Q: The target is a DUF4286 family protein from Sodaliphilus pleomorphus: MIVFNTTFHVGEAHCQEFLAWLREEYVPRATAHGVLIHPRLHRIMGHRGADADGGVSYALQLEVASLGQLQRWNLAVGKDLMARMASRFGSRVVAFSTMMEKLEL

The starting minibinder is: SDDDDDDLSEEEIQEIIMDQFLAQVKALKGEDPDEVLKKFKFPIEIFAKHFSNINDDTDPDVIVEILMEKIKEILKS

Modelled complex:
Amino acid sequence: MIVFNTTFHVGEAHCQEFLAWLREEYVPRATAHGVLIHPRLHRIMGHRGADADGGVSYALQLEVASLGQLQRWNLAVGKDLMARMASRFGSRVVAFSTMMEKLEL
Amino acid sequence: SDDDDDDLSEEEIQEIIMDQFLAQVKALKGEDPDEVLKKFKFPIEIFAKHFSNINDDTDPDVIVEILMEKIKEILKS
């Protein structure tokens, strides 16, 4: 399993609006076809940029079985979600994604 | 290891990440470039540290600079 991690950096005054949008639009659309599953949301604590510009960062993690499935998901859904986020929030919200392999303990 | 599997997987990861990044930045045309750059700094630093620790020990500051310049170019055009 691959963990698709997206770090959002959000203007402090816009966190409630962003989290509502994330829960009501981003996550339902991202998981609609069962390709990306198991959404997990965390607020990143103690990062260097939080107090400097008043922003708050969140990590949203989703699981996917393969890079090929993630590529097809990105072409069909993921790029559009980033464009929709940018159109809705402008510079108040930005994001960048990373990938991790899920390991067993 | 065969050159196709490992190289292709890294290329696929980079393509997905860059596709999302570019789609986002293109939609931010018209926003204040200084505000966009300020907001991206932390997410890009997280990515750069993660990338440099996992792949080839590339200097994370170089990765940040490249991506920040790319944002400037897109917003300027």

A: All structures and binding effects here are predictions rather than measurements, and they may be mistaken.

Q: What does K76L, in the binder's third helix, do?

A: It is computed to be favorable, so this mutant becomes the best design so far. Neither side chain holds a contact with the target. Elsewhere, binder L28 gains contact with target S91 and binder Q20 loses a hydrogen bond to target N74, but these shifts don't clearly explain the gain.

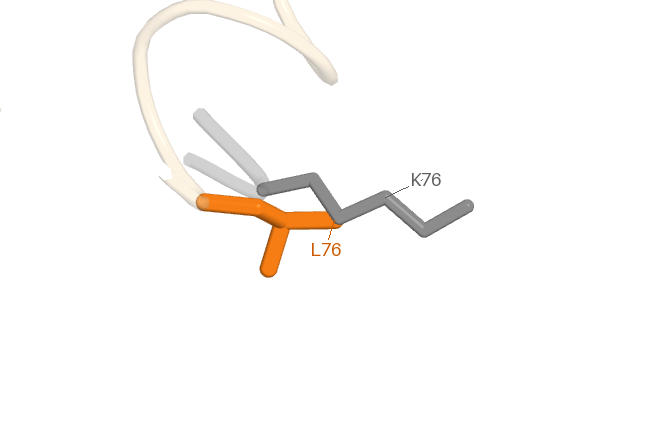
K76L has no target residue near enough to draw; close-ups show old side chains in gray, new ones in orange and target residues in blue. Each close-up shows one of several predicted models, with close polar atoms joined by dashes; the text goes by what most predictions agree on, which may be fewer bonds.

Q: With L76 kept, what about K38E in the second helix?

A: The predicted effect is negative. The charge reverses, but neither residue steadily touches the target, leaving no direct explanation.

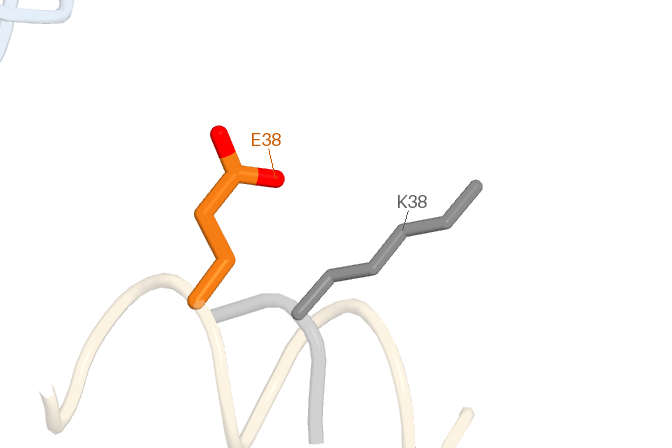
K38E, with no target residue close enough to show.

Q: And L8R, in the first helix?

A: This mutant is less likely to bind than the best design so far, by the model. Leucine rests against target L67, while arginine finds no lasting partner. Losing that hydrophobic pairing probably costs something.

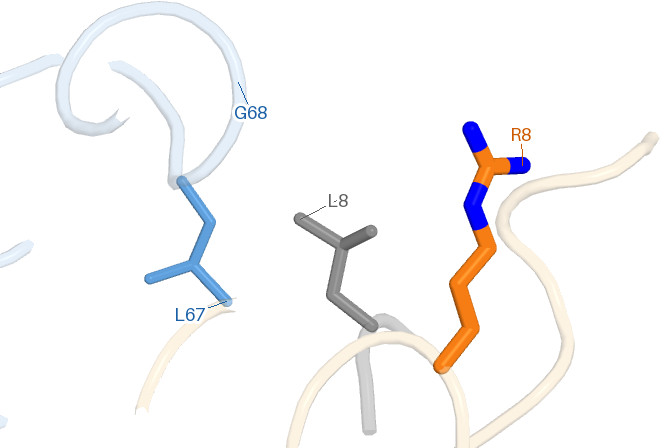
L8R with target L67 and G68.

Q: How do Q20L and P43Q fare together?

A: They are predicted to impair binding. Binder Q20, in the first helix, hydrogen-bonds to target S97 and the backbone of G78; leucine keeps the contacts with target F4 and M82 but cannot make those bonds. In the second helix, proline touches target H9, V94 and F96, whereas glutamine reaches only F96. Either loss could be responsible.

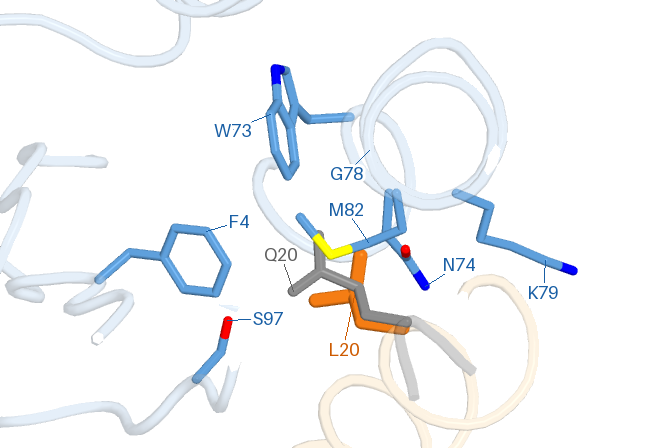
Q20L among target residues including F4, N74, G78, M82 and S97.

Q: What happens with I17Q, in the first helix?

A: It is computed to be unfavorable. Isoleucine lies against S97 and M99 on a target strand. Glutamine still touches M99 and hydrogen-bonds to the S97 backbone, but that bond apparently doesn't make up for replacing a hydrophobic side chain.

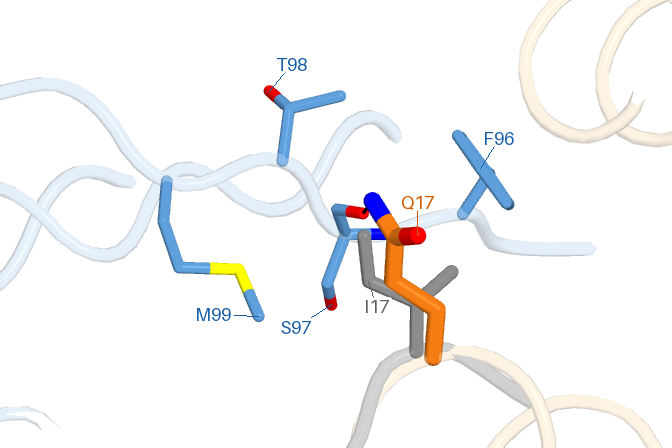
I17Q beside target F96, S97, T98 and M99.

Q: And F21M, one helical turn along?

A: Predicted binding is essentially unchanged, and the mutation isn't kept. Methionine meets target F96 just as phenylalanine does, suggesting that this spot can accept a hydrophobic side chain without a ring.

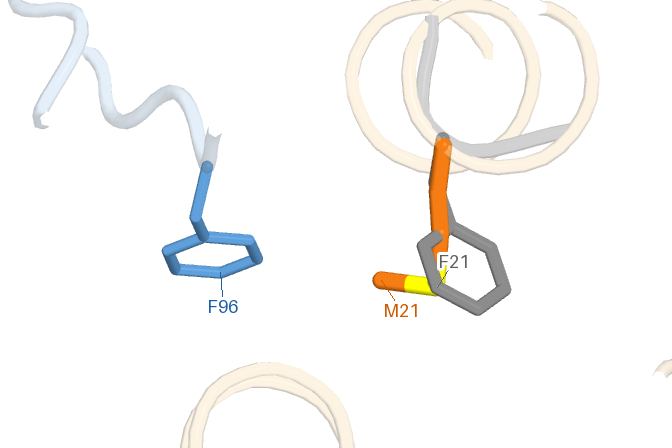
F21M next to target F96.

Q: What about L28Y, late in the first helix?

A: The predicted effect is strongly negative. Tyrosine retains leucine's contacts with target A86, G90 and S91, adds V94, and hydrogen-bonds to the backbone of G90 and V93. However, binder I17, A27 and P43 each lose a contact, so the larger ring may disturb how the binder sits.

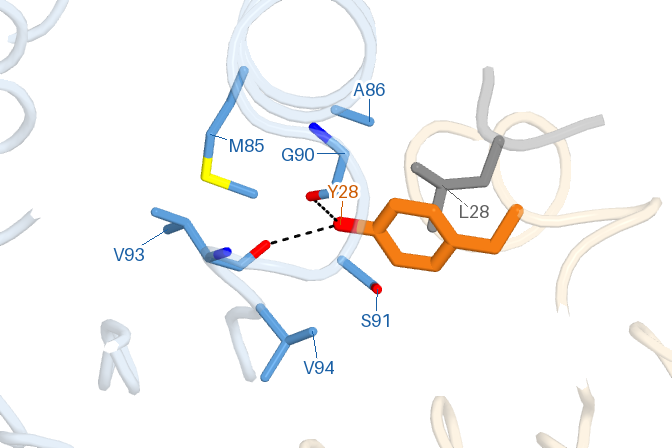
L28Y with target residues including A86, G90, S91, V93 and V94.

Q: How does I17K do?

A: It is predicted to weaken binding. Lysine keeps the contact with target M99 but loses S97. As with glutamine, a polar end seems a poorer match than isoleucine for this stretch of strand.

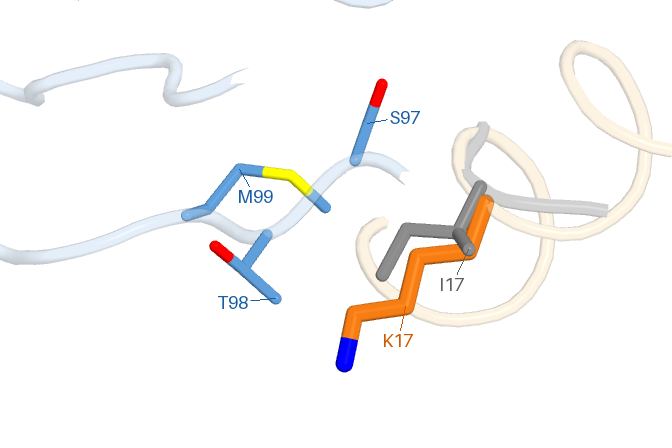
I17K alongside target S97, T98 and M99.

Q: And E12R, in the first helix?

A: By the model, this mutant is less likely to bind. Glutamate only grazes target Q71, while arginine hydrogen-bonds to it and reaches target L67. Those added contacts don't account for the decline.

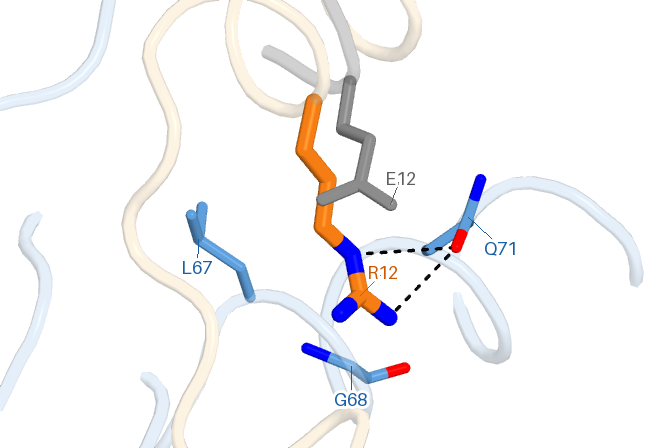
E12R near target L67, G68 and Q71.

Q: What comes of I13L with F47E?

A: The pair is computed to be about neutral and isn't carried forward. In the first helix, leucine preserves isoleucine's contacts with target L67 and M99. In the second, glutamate keeps phenylalanine's contacts with target F96 and T98 and adds hydrogen bonds to N5, T7 and T98. These polar partners may compensate for the lost ring, though the two mutations could also offset each other.

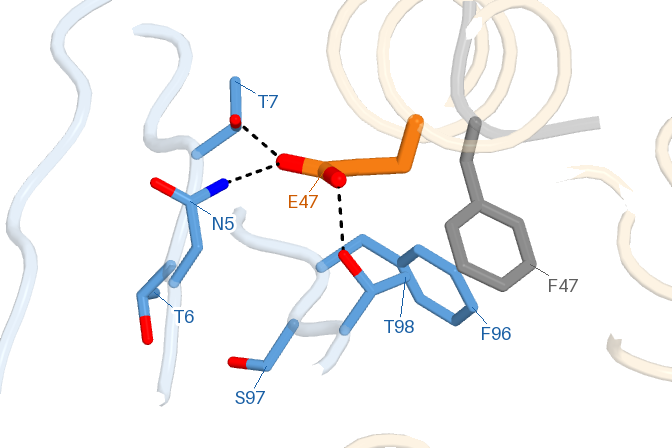
F47E with target residues including N5, T7, F96 and T98.

Q: What about L28I plus E31L, in the loop after the first helix?

A: Together they are predicted to impair binding severely. Isoleucine still touches target A86 and G90 but not S91. Leucine at 31 meets target G90 and gives up glutamate's hydrogen bond to S91. Both positions thus let go of that serine, a plausible cause, though their shares can't be separated.

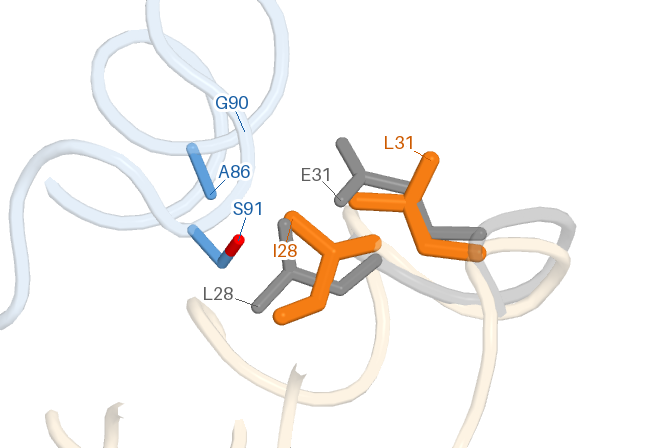
L28I and E31L by target A86, G90 and S91.

Q: And D59S, in the loop before the third helix?

A: The predicted effect is negative. Neither residue has a stable target contact. Aspartate might support the binder's own loop, but that is speculation.

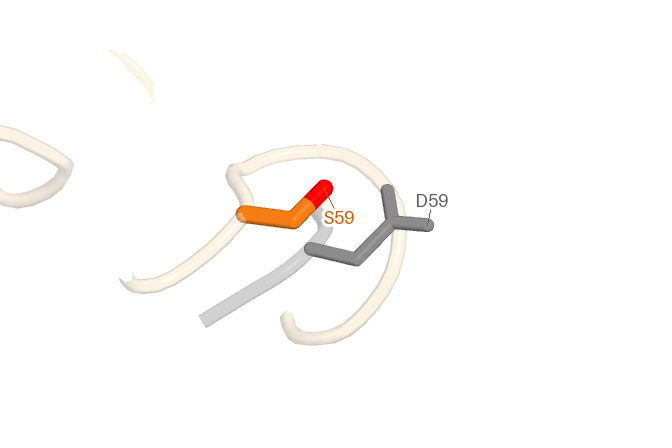
D59S, with no target residue within drawing range.

Q: How does I13W with F42E turn out?

A: The combination is computed to be unfavorable. Tryptophan touches target L67 and M99, as isoleucine does. In the second helix, phenylalanine lies along target R48, G49 and A50; glutamate instead meets target H9 and H47 and hydrogen-bonds to S57. Either the added bulk at 13 or the lost ring at 42 could be the cause.

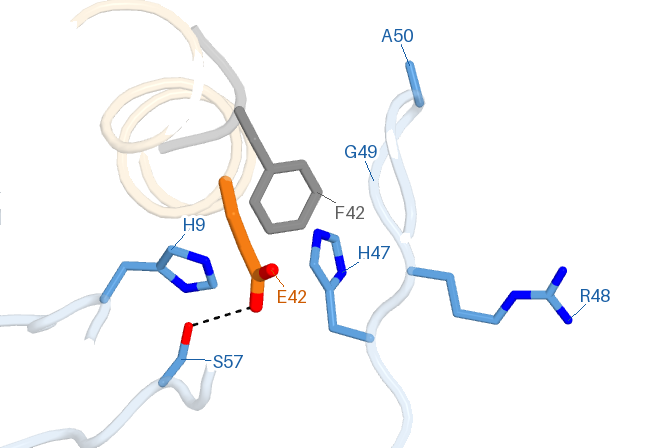
F42E among target H9, H47, R48, G49, A50 and S57.

Q: What about E15M and E35Y, in the first and second helices?

A: This mutant is much less likely to bind, by the model. Methionine loses glutamate's faint contact with target Q71. Tyrosine leans more fully on target S91, while binder K39 loses that residue. Two negative charges also disappear, but the contacts don't explain so large a drop.

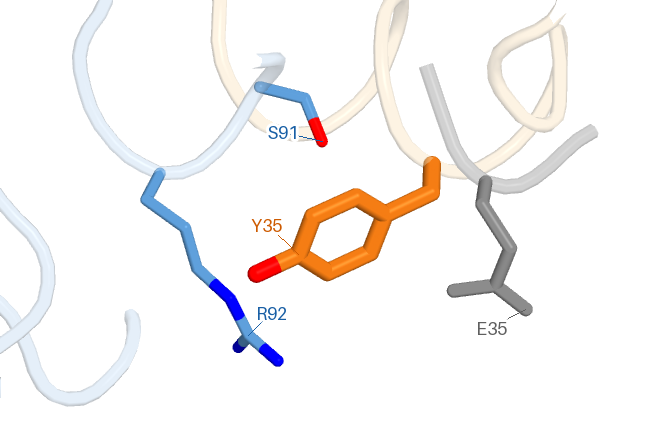
E35Y near target S91 and R92.

Q: And I17T with F42K?

A: The predicted effect is large and negative. Threonine hydrogen-bonds to the backbone of target S97 but loses M99. Lysine only skims target A50, where phenylalanine covers R48 through A50. Two hydrophobic side chains lose contact at once, and both may contribute.

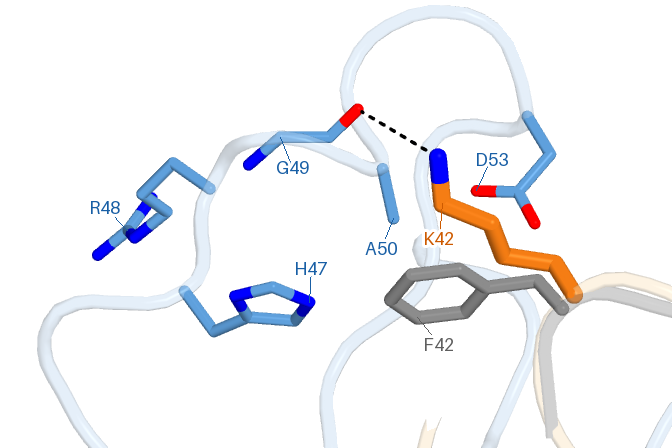
F42K with target H47, R48, G49, A50 and D53.

Q: What does K38R do?

A: It is predicted to impair binding. Arginine brushes target D51 and A52, whereas lysine has no steady partner. Both reversing and preserving the charge fare worse here, so charge alone can't explain the preference for lysine.

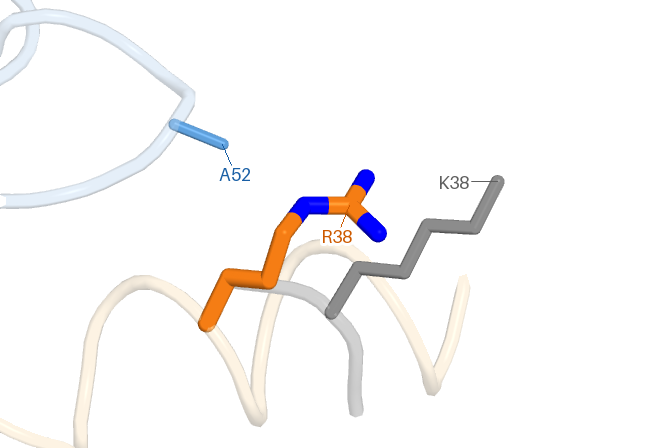
K38R near target A52.

Q: What about D5E with E12I, both in the first helix?

A: The predicted effect is positive, making this the best design so far. Position 5 stays clear of the target, while isoleucine settles against target Q71, which glutamate hardly reaches. Binder D19 and Q20 also gain hydrogen bonds to target N74. Given arginine's result, a compact hydrophobic residue may suit position 12, but neither mutation appears alone, so the credit stays with the pair.

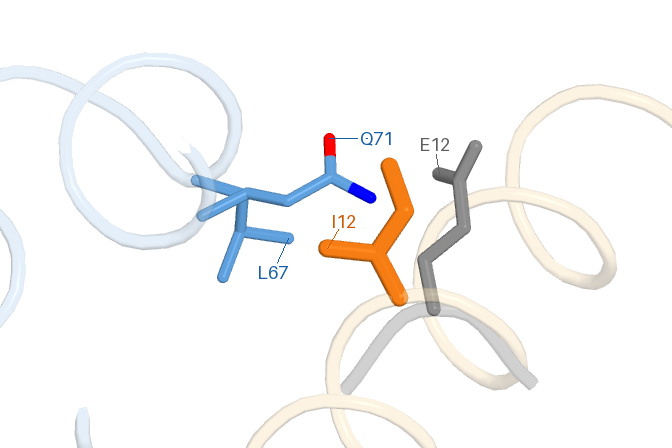
E12I beside target L67 and Q71.

Q: With E5, I12 and L76 in place, how does I66R in the third helix fare?

A: It is computed to be highly unfavorable. Neither residue engages the target, yet binder D19, L28 and P43 each lose an interaction with it. A charge replacing a hydrophobic side chain may unsettle the binder's fold.

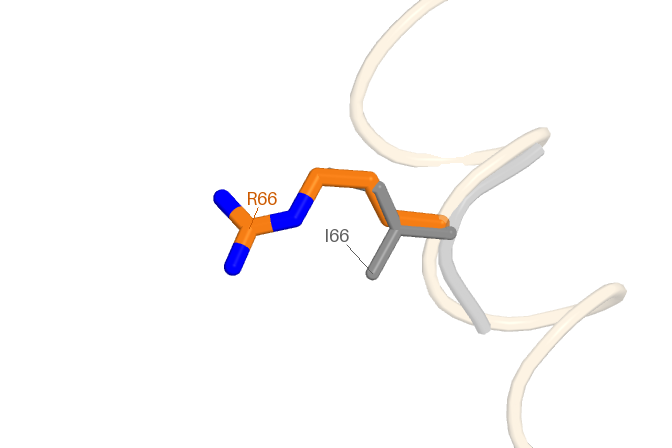
I66R, with no target residue near enough to appear.

Q: And A23W with F47V?

A: The model makes this mutant less likely to bind. Tryptophan touches target K79, as alanine does, and valine keeps phenylalanine's contact with target F96. Binder Q20, however, loses its bond to the backbone of target G78. Crowding from the nearby tryptophan is possible, but so is a cost from shrinking position 47.

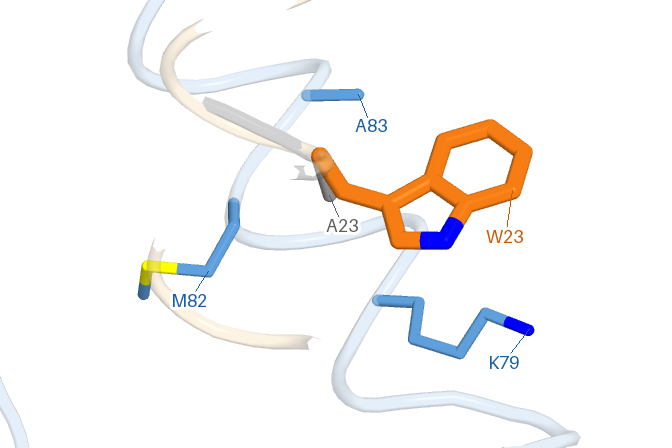
A23W by target K79, M82 and A83.

Q: Which design is best overall?

A: The one carrying D5E, E12I and K76L. It is predicted to bind far better than the start, with a confidently modelled interface: SDDDEDDLSEEIIQEIIMDQFLAQVKALKGEDPDEVLKKFKFPIEIFAKHFSNINDDTDPDVIVEILMEKIKEILLS

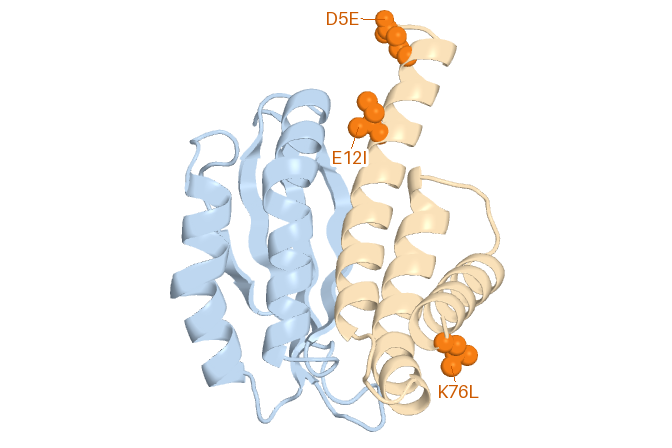
The whole final complex, with the target pale blue, the binder pale orange and side chains that differ from the start as orange spheres.

Q: What does this target want from a binder?

A: The predictions favor a first helix that presents hydrophobic side chains: binder I12, I13, I16 and I17 across target L67, L70, Q71 and M99, phenylalanine or methionine at 21 against target F96, and L28 against target A86, G90 and S91. Polar side chains supply hydrogen bonds, from binder Q20 to target N74, G78 and S97, from binder Q24 to the target A95 backbone, and from binder E31 to target S91.

In the second helix, binder F40, P43, I44 and F47 cover target V94 and F96, while binder F42 meets the loop at target A50 and binder K39 forms a salt bridge with target D53. Position 47 may tolerate glutamate, and the case for Q20, E31, F42 and P43 rests on paired mutations.

The predictions argue against polar residues at binder position 17, tyrosine at 28, and arginine at 8, 12 or 66. They also favor keeping binder K38, D59 and L76, despite their lack of steady target contact. Extra hydrogen bonds alone are a poor guide, since several mutants gain them and are still predicted to bind less well.